The starting design is a 66-residue minibinder that rests two helices and its C-terminal tail against a fungal 3-oxoacyl-[acyl-carrier-protein] reductase, FabG.

Target sequence: MARFTSKIALVTSCASGSGAAIVRRLASEGATVIAADKAGHEALAAELGASVIPRYLDAASEDSIRDLEAYVRAAHGRLDILVNNTGMGGPRCPILDVTPADADEVFRYNIYGAFLILQLALRLMTEQQQPAGGSIVLTASIAGLVGTPHSAPYSISKGAVIAMTKAAAVEYAKDGIRVNAVAPGPTVVPMVERLGATVTSGFRARIPQGRLAEPREVAGVVAFLADGDDAGHVTGQVWCVDGGWTAS

Starting design: MDVEERLKQLENSTAEEAQRAAYRLLSAIEYAEDNGVAPTDEQYDRLRASLTRHIEQGKIEIYFLI

Here is the predicted structure of the unmutated complex.
Amino acid sequence: MARFTSKIALVTSCASGSGAAIVRRLASEGATVIAADKAGHEALAAELGASVIPRYLDAASEDSIRDLEAYVRAAHGRLDILVNNTGMGGPRCPILDVTPADADEVFRYNIYGAFLILQLALRLMTEQQQPAGGSIVLTASIAGLVGTPHSAPYSISKGAVIAMTKAAAVEYAKDGIRVNAVAPGPTVVPMVERLGATVTSGFRARIPQGRLAEPREVAGVVAFLADGDDAGHVTGQVWCVDGGWTAS
Amino acid sequence: MDVEERLKQLENSTAEEAQRAAYRLLSAIEYAEDNGVAPTDEQYDRLRASLTRHIEQGKIEIYFLI
Repeated sequence: MARFTSKIALVTSCASGSGAAIVRRLASEGATVIAADKAGHEALAAELGASVIPRYLDAASEDSIRDLEAYVRAAHGRLDILVNNTGMGGPRCPILDVTPADADEVFRYNIYGAFLILQLALRLMTEQQQPAGGSIVLTASIAGLVGTPHSAPYSISKGAVIAMTKAAAVEYAKDGIRVNAVAPGPTVVPMVERLGATVTSGFRARIPQGRLAEPREVAGVVAFLADGDDAGHVTGQVWCVDGGWTAS
Repeated sequence: MDVEERLKQLENSTAEEAQRAAYRLLSAIEYAEDNGVAPTDEQYDRLRASLTRHIEQGKIEIYFLI
């Protein structure tokens, strides 16, 4: 029995890493997945078949977000699950070296874009569905919860994602909409694999489990949070997937 | 910013500069890969060698977030 049979899901920043793992997971469990990205998502959709529908999205563009909303409304008439995985890393430097332009770019994409995409989902879940309802999972980071050096615009933006998660969860609970965040720690990606054990050993030592998360482990938590049956009383939560980093 | 330029900056950095140079390079690589431009195998070999050297010398630490 497929957990997400007949569900329409929108997953953003879906071409790689955890985003791709989330698309695979939801589709494998019966969802129709709108896989939104600027690039790479068409290849993912071709691999996974007709249940994955690629759509263009530039999260820094209000017009792009508006066009995506219009598409979902016209083509599907509903949205059951949003996973907003947008996030750019931005500059990795001391705070005093961050330029205003770099900060603005990160905030535009990670904060404003995420907020507009949250509004997109809330409009669809309240206006197009009878009864209203849905599940929203926002991708934060442990950087929004604990201090990490040299990533201030990114860290600030992920703190903002945590704040909007809680605000939306409280405001829309009576509409049957749950809003949660996943907060990953270090996660395996191709660049990390290319750096070698000596380079990665320092931050592995900071992780109580002694290893990085796999993208599929992030996807598993996202799928749990998205499930209206098993997670039906879970809202407003920030769920770390960090091997114990933030617990110690 | 150009990955090759940042890689050379890291390779030639002083102890005082190494932490900043390493992070600027990693940010440039992330940006490039997000835009479909992966570093070459040779660039990755140089990256790994230079980062390994600086870490073993106690000059830098690497933190990854996503």

The binder's second helix lies across target Arg92, His150 and Met191, its third follows the target from Arg194 to Val199, and its tail reaches target Ala143 and Phe203. All structures and outcomes here are computed predictions, untested by experiment.

Each trial alters the parent, the best design so far. Residues numbered up to 66 are the binder's unless marked otherwise, and higher numbers are the target's.

## Trial 1

Q: Binder Leu26 touches target Met191, Leu47 touches Leu195, and Arg48 hydrogen-bonds to the Arg194 backbone. Is Leu26Lys/Leu47Phe/Arg48Leu worth keeping?

A: No, predicted binding declines. The variant cannot be placed reliably, but a charge beside Met191 and the loss of arginine's hydrogen bond are plausible costs.

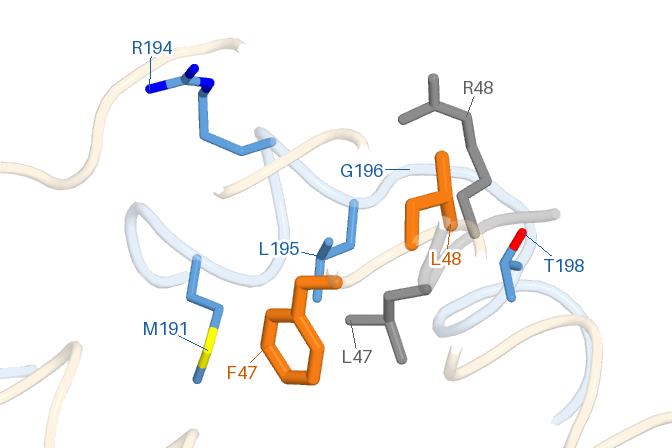
Arg48Leu and Leu47Phe near target Arg194 and Leu195, with old side chains gray, new ones orange and target residues blue. Dashes in these pictures mark polar contacts in a single prediction; the discussion ignores those that don't recur across predictions.

## Trial 2

Q: Tyr44 rests against target Met191 and Arg194, and Leu65 against Ala143. What is the net effect of Tyr44Arg/Leu65Ala?

A: A loss in predicted binding, with the new contacts uncertain. Arg44 may repel Arg194, while alanine offers the tail less contact surface.

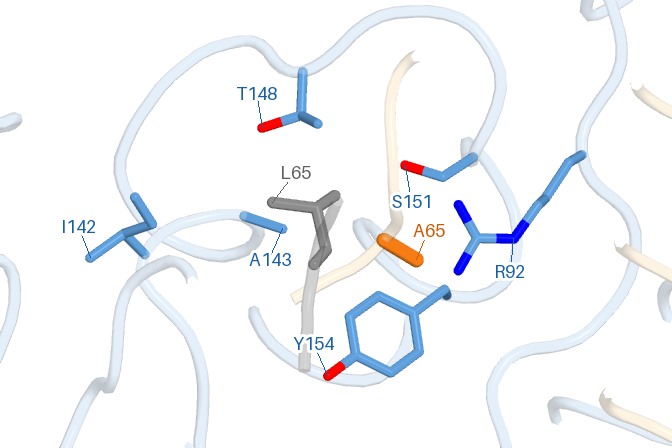
Leu65Ala near target Ala143, Ser151 and Tyr154.

## Trial 3

Q: Tyr44 sits beside target Met191 and Arg194, and Leu51 meets Val199. Does Tyr44Arg/Leu51Ala leave binding unchanged?

A: No, predicted binding falls sharply, and no dependable arrangement emerges. Shortening Leu51 may add a lost hydrophobic contact to the possible repulsion from Arg44.

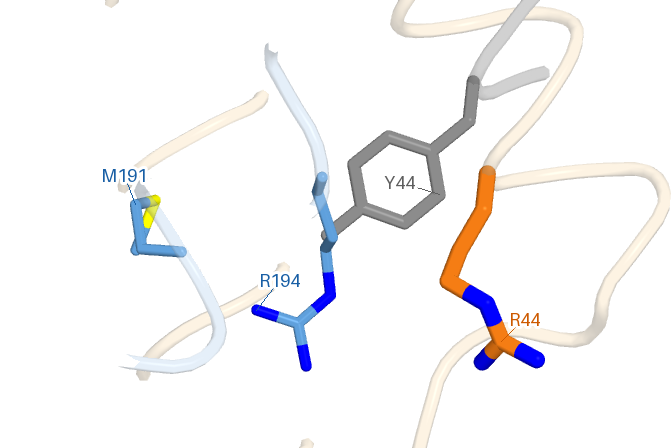
Tyr44Arg beside target Met191 and Arg194.

## Trial 4

Q: Arg48 bonds to the target's Arg194 backbone, Glu56 touches Thr198, and Leu65 touches Ala143. Would Arg48Met/Glu56Met/Leu65Gln be worth adopting?

A: No, modelled binding weakens, and the binder's placement is unclear. Methionine cannot reproduce arginine's hydrogen bond, which may contribute.

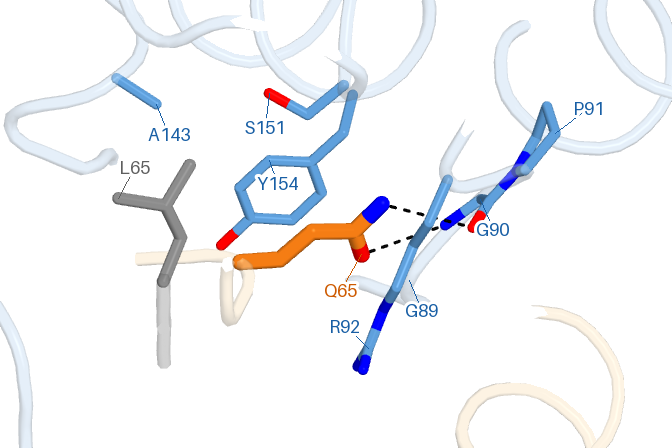
Leu65Gln near target Gly89, Gly90 and Ala143.

## Trial 5

Q: Tyr23 contacts target Arg92 and His150, Leu47 and Arg48 contact Leu195, and Ile55 contacts Val199. What does Tyr23Glu/Leu47Glu/Arg48Asp/Ile55Phe do overall?

A: It lowers predicted binding. There is no trustworthy structure to inspect, but two carboxylates probably make poor neighbours for nonpolar Leu195.

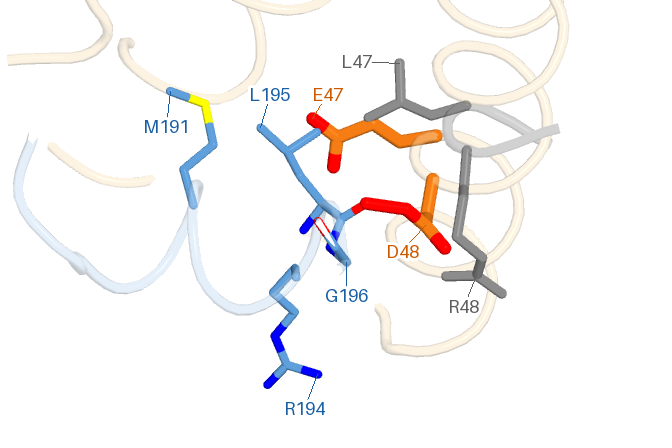
Arg48Asp and Leu47Glu near target Arg194 and Leu195.

## Trial 6

Q: Tyr23 and Tyr63 both engage target Arg92, while Asp41 forms a salt bridge with Arg194 and Tyr44 leans on it. Is binding the same with Tyr23Lys/Asp41Tyr/Tyr44Lys/Tyr63Arg?

A: No, computed binding drops steeply, leaving the docking unresolved. Removing an acid and adding three positive charges probably suits this arginine-bearing surface badly.

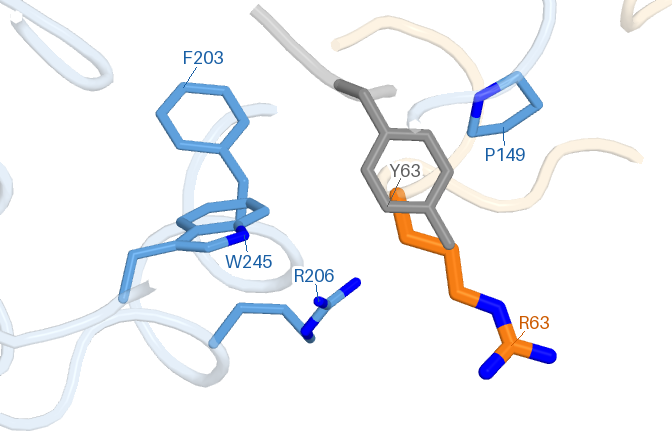
Tyr63Arg, overlaid on the parent's pose, near target Pro149, Arg206 and Trp245.

## Trial 7

Q: Ser27 hydrogen-bonds to the target backbone at Gly90 and Arg92, Pro39 has no lasting contact, and Leu65 touches Ala143. Is Ser27Asp/Pro39Ala/Leu65His worth keeping?

A: Yes, predicted binding improves, and this becomes the parent. Asp27 keeps the Arg92 backbone bond and adds a salt bridge to its side chain. His65 bonds to the Gly89 and Gly90 backbones and rests against Arg92 and Tyr154, while Ala39 stays free. Elsewhere, Tyr23 gains a hydrogen bond to His150, and Asn35 to target Lys38. Better polar pairing with the target's glycine-rich loop probably helps, though no replacement is tested alone.

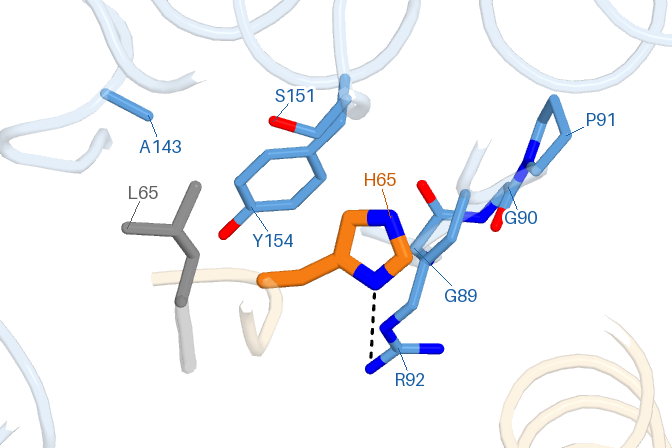
Leu65His among target Gly89, Gly90, Arg92 and Tyr154.

## Trial 8

Q: Tyr23 bonds to target His150, Leu26 and Ile29 touch Met191, and His65 bonds to Gly89 and Gly90. What is the net effect of Tyr23Phe/Leu26Ala/Ile29Lys/His65Arg?

A: A large predicted loss, with no reliable geometry. Possible causes include the missing tyrosine hydroxyl, poorer hydrophobic cover for Met191 and a positive charge near Arg92.

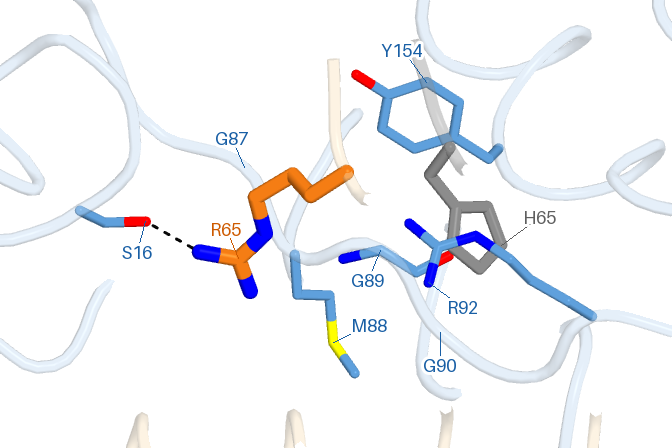
His65Arg near target Gly89, Arg92 and Tyr154.

## Trial 9

Q: Ile29 touches target Met191, Glu30 pairs with Arg92, Tyr63's backbone bonds to Arg92, and Ile66 contacts Ile142, Pro186 and Trp245. Does Ile29Met/Glu30Leu/Tyr63Phe/Ile66Thr leave binding unchanged?

A: No, predicted binding goes down. Met29 and Leu30 touch Met191, Phe63 shifts toward Phe203 and Trp245, and Thr66 bonds to Ser141 but leaves Ile142. Losing two polar links to Arg92 may outweigh the new contacts.

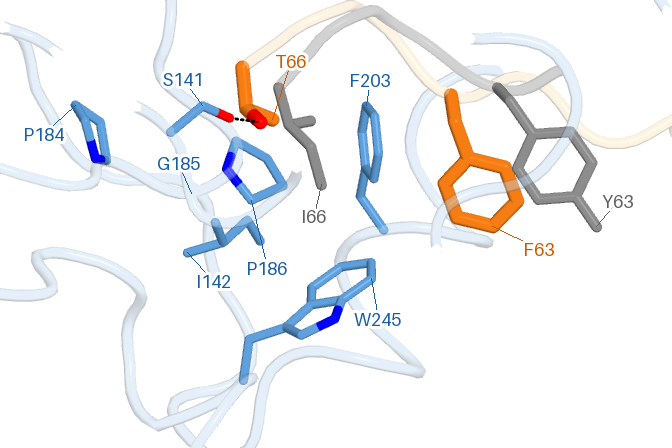
Ile66Thr and Tyr63Phe near target Ser141, Pro186, Phe203 and Trp245.

## Trial 10

Q: Tyr23 lies against target Arg92 and bonds to His150, while Ile62 touches Val199. Would Tyr23Asn/Ile62Val be worth adopting?

A: Yes, modelled binding strengthens, and both replacements carry forward. Asn23 retains a hydrogen bond to His150 and adds one to the Arg92 backbone. Val62 still meets Val199, and His65 gains a bond to Ser151. The short amide's bridging of two target loops may explain the gain.

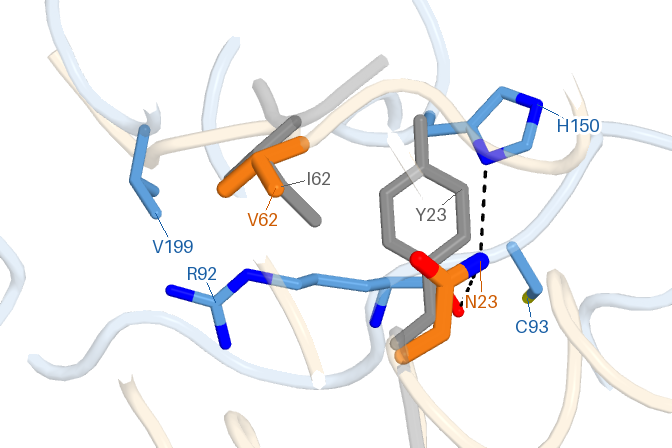
Tyr23Asn and Ile62Val with target Arg92, His150 and Val199.

## Trial 11

Q: Ile29 grazes target Met191, Thr52 touches Thr198, Ile55 touches Val199, and Ile66 bonds through its backbone to Ser141 and Tyr154. What does Ile29Leu/Thr52Ile/Ile55Met/Ile66Pro do overall?

A: It raises predicted binding, giving a new parent. Leu29 meets Met191 more fully, Ile52 spans Thr198 and Val199, and Met55 stays on Val199. Pro66 keeps both backbone bonds, trading contact with Trp245 for Ala143 and Gly185. Closer nonpolar fit is a likely reason, although Tyr44 loses touch with Met191 and Leu47 with Leu195.

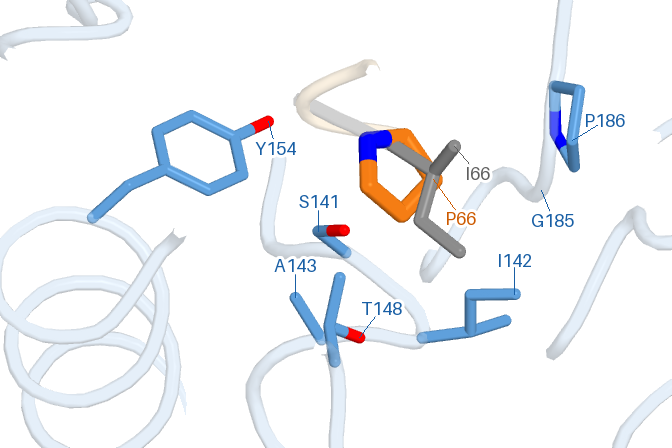
Ile66Pro among target Ser141, Ala143, Tyr154 and Gly185.

## Trial 12

Q: Glu30 pairs with target Arg92, Glu33 bonds to the Met191 backbone, Asp34 brushes target Ser16, and Leu51 meets Val199. Is binding the same with Glu30Met/Glu33Leu/Asp34Val/Leu51Asn?

A: No, it is predicted to be far weaker, and the binder's position is uncertain. The replacements probably mismatch both surfaces, removing an acid from Arg92 and putting a polar amide against Val199.

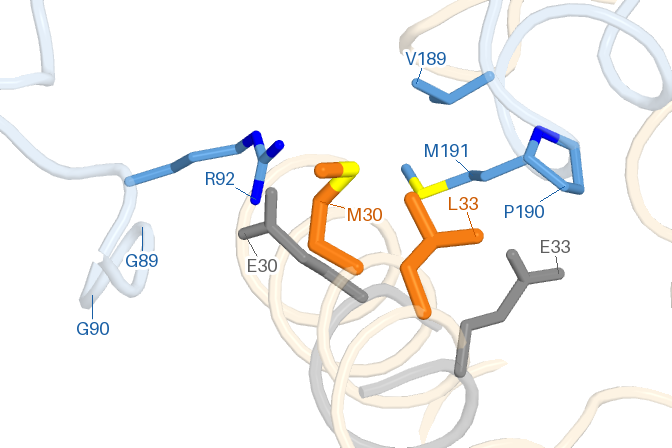
Glu33Leu and Glu30Met, overlaid on the parent's pose, near target Arg92 and Met191.

## Trial 13

Q: Asp27 and Glu30 form salt bridges with target Arg92, while Phe64 nestles among Val192, Leu195, Thr200 and Phe203. Is Asp27Ala/Glu30Ala/Phe64Val worth keeping?

A: No, predicted binding declines greatly. Ala27 touches Arg92 and Ala30 touches Met191, but both salt bridges are gone, and Val64 reaches only Phe203. The lost charge pairing is a likely cost, and the smaller valine may add to it.

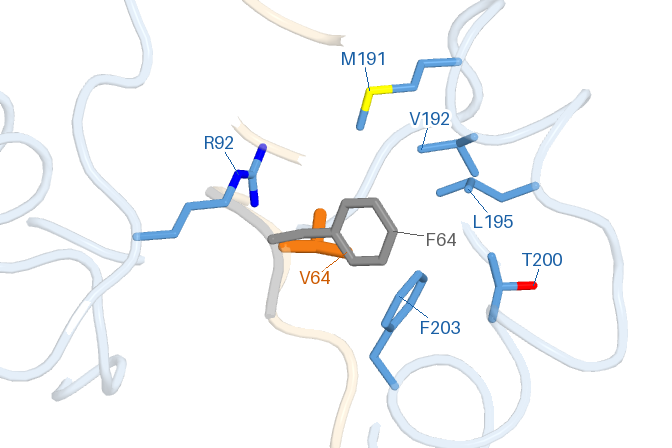
Phe64Val near target Val192, Leu195 and Phe203.

## Trial 14

Q: Binder Ala38, in the loop between the contacting helices, skims target Arg194, and Phe64 touches Val192, Leu195, Thr200 and Phe203. What is the net effect of Ala38Pro/Phe64Leu?

A: A gain in predicted binding, so this becomes the parent. Pro38 still only skims Arg194, Leu64 retains just Phe203, and Glu33 loses its bond to Met191. The contacts do not explain the gain, though proline might stiffen the loop.

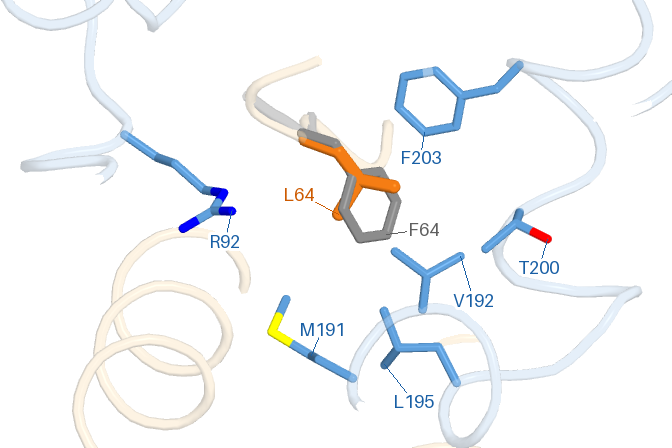
Phe64Leu near target Val192, Leu195 and Phe203.

## Trial 15

Q: Gln19 grazes target His150, Arg48 and the Ala39 backbone hydrogen-bond to Arg194, and Val62 touches Val199. Does Gln19Val/Ala39Gln/Arg48Leu/Val62Leu leave binding unchanged?

A: No, computed binding falls markedly. Val19 and Gln39 make no lasting contact, Leu48 scarcely reaches Leu195, and Leu62 stays on Val199. Both hydrogen bonds to Arg194 disappear, as do those from Asn23, probably outweighing gains elsewhere.

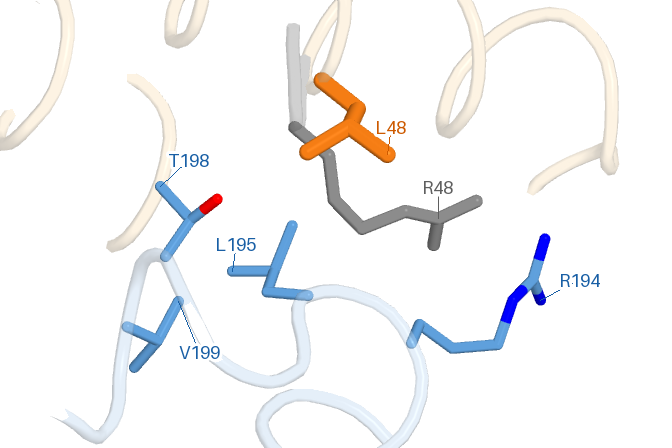
Arg48Leu beside target Arg194 and Leu195.

## Trial 16

Q: Glu33 lightly brushes target Pro190, Met191 and Arg194, while Pro66 fits against residues including Ile142, Ala143 and Pro186. Would Glu33Trp/Pro66Met be worth adopting?

A: No, expected binding declines. Trp33 rests on Pro190, and Met66 reaches Phe203 and Trp245 but leaves Ala143. His65 gains a bond to Arg92 while losing those to Gly90 and Ser151, and Ala39 releases Arg194. The added bulk may displace neighbouring polar groups.

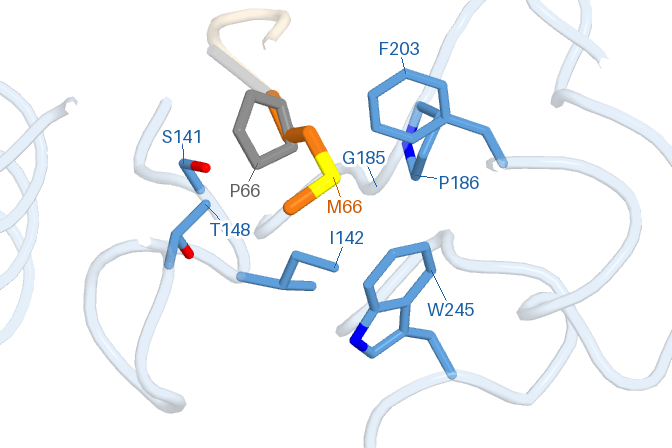
Pro66Met among target Ile142, Pro186, Phe203 and Trp245.

## Trial 17

Q: Asp27 pairs with target Arg92 and Asp41 with Arg194, while Tyr44 touches Arg194 and Leu51 touches Val199. What does Asp27Glu/Asp41Gln/Tyr44Glu/Leu51Ile do overall?

A: It brings a large loss in predicted binding. Glu27 keeps the Arg92 backbone bond but not the salt bridge, Gln41 disengages, and Ala39 loses its bond. Glu44 and Ile51 keep the same neighbours. Glu33 does gain a salt bridge to Arg194, so the loss suggests that the placement of the acids matters as well as their charge.

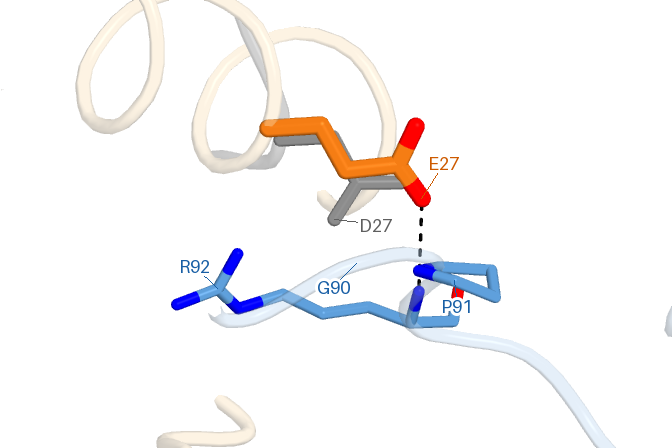
Asp27Glu beside target Gly90, Pro91 and Arg92.

## The resulting design

The best design comes from trial 14 and is predicted to bind far better than the start, with a confidently modelled interface. It carries Tyr23Asn/Ser27Asp/Ile29Leu/Ala38Pro/Pro39Ala/Thr52Ile/Ile55Met/Ile62Val/Phe64Leu/Leu65His/Ile66Pro.

Final sequence: MDVEERLKQLENSTAEEAQRAANRLLDALEYAEDNGVPATDEQYDRLRASLIRHMEQGKIEVYLHP

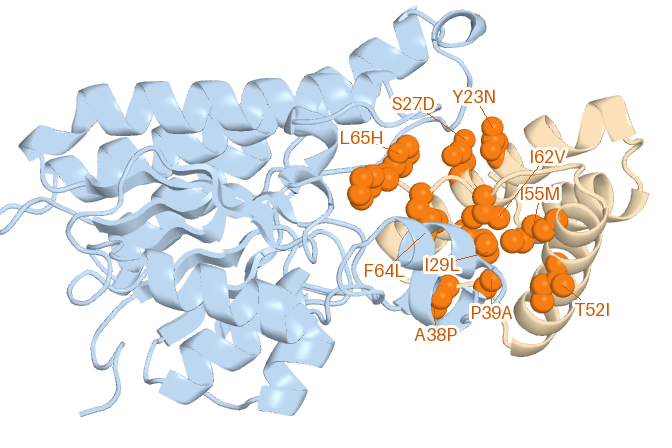
The final complex, with the target pale blue, the binder pale orange and side chains that differ from the start as orange spheres.

## What this target wants

Because replacements come in groups, preferences at single positions are inferences. The predictions favor polar partners for two target arginines. Arg92 takes a short amide at binder position 23, aspartate at 27 and glutamate at 30. Arg194 takes aspartate at 41, tyrosine alongside at 44, and arginine at 48 to bond to its backbone.

They also favor nonpolar cover for the target's hydrophobic stretch: leucines at 26 and 29 over Met191, aliphatic side chains or methionine at 51, 52, 55 and 62 around Val199, and leucine at 64 against Phe203. The tail fares best with a hydrogen-bonding histidine at 65 and a compact proline at 66.

The predictions disfavor adding positive charge near the target's arginines, removing or lengthening the acids paired with them, replacing Arg48, putting polar groups on the hydrophobic stretch, and adding bulk at 33 and 66 together.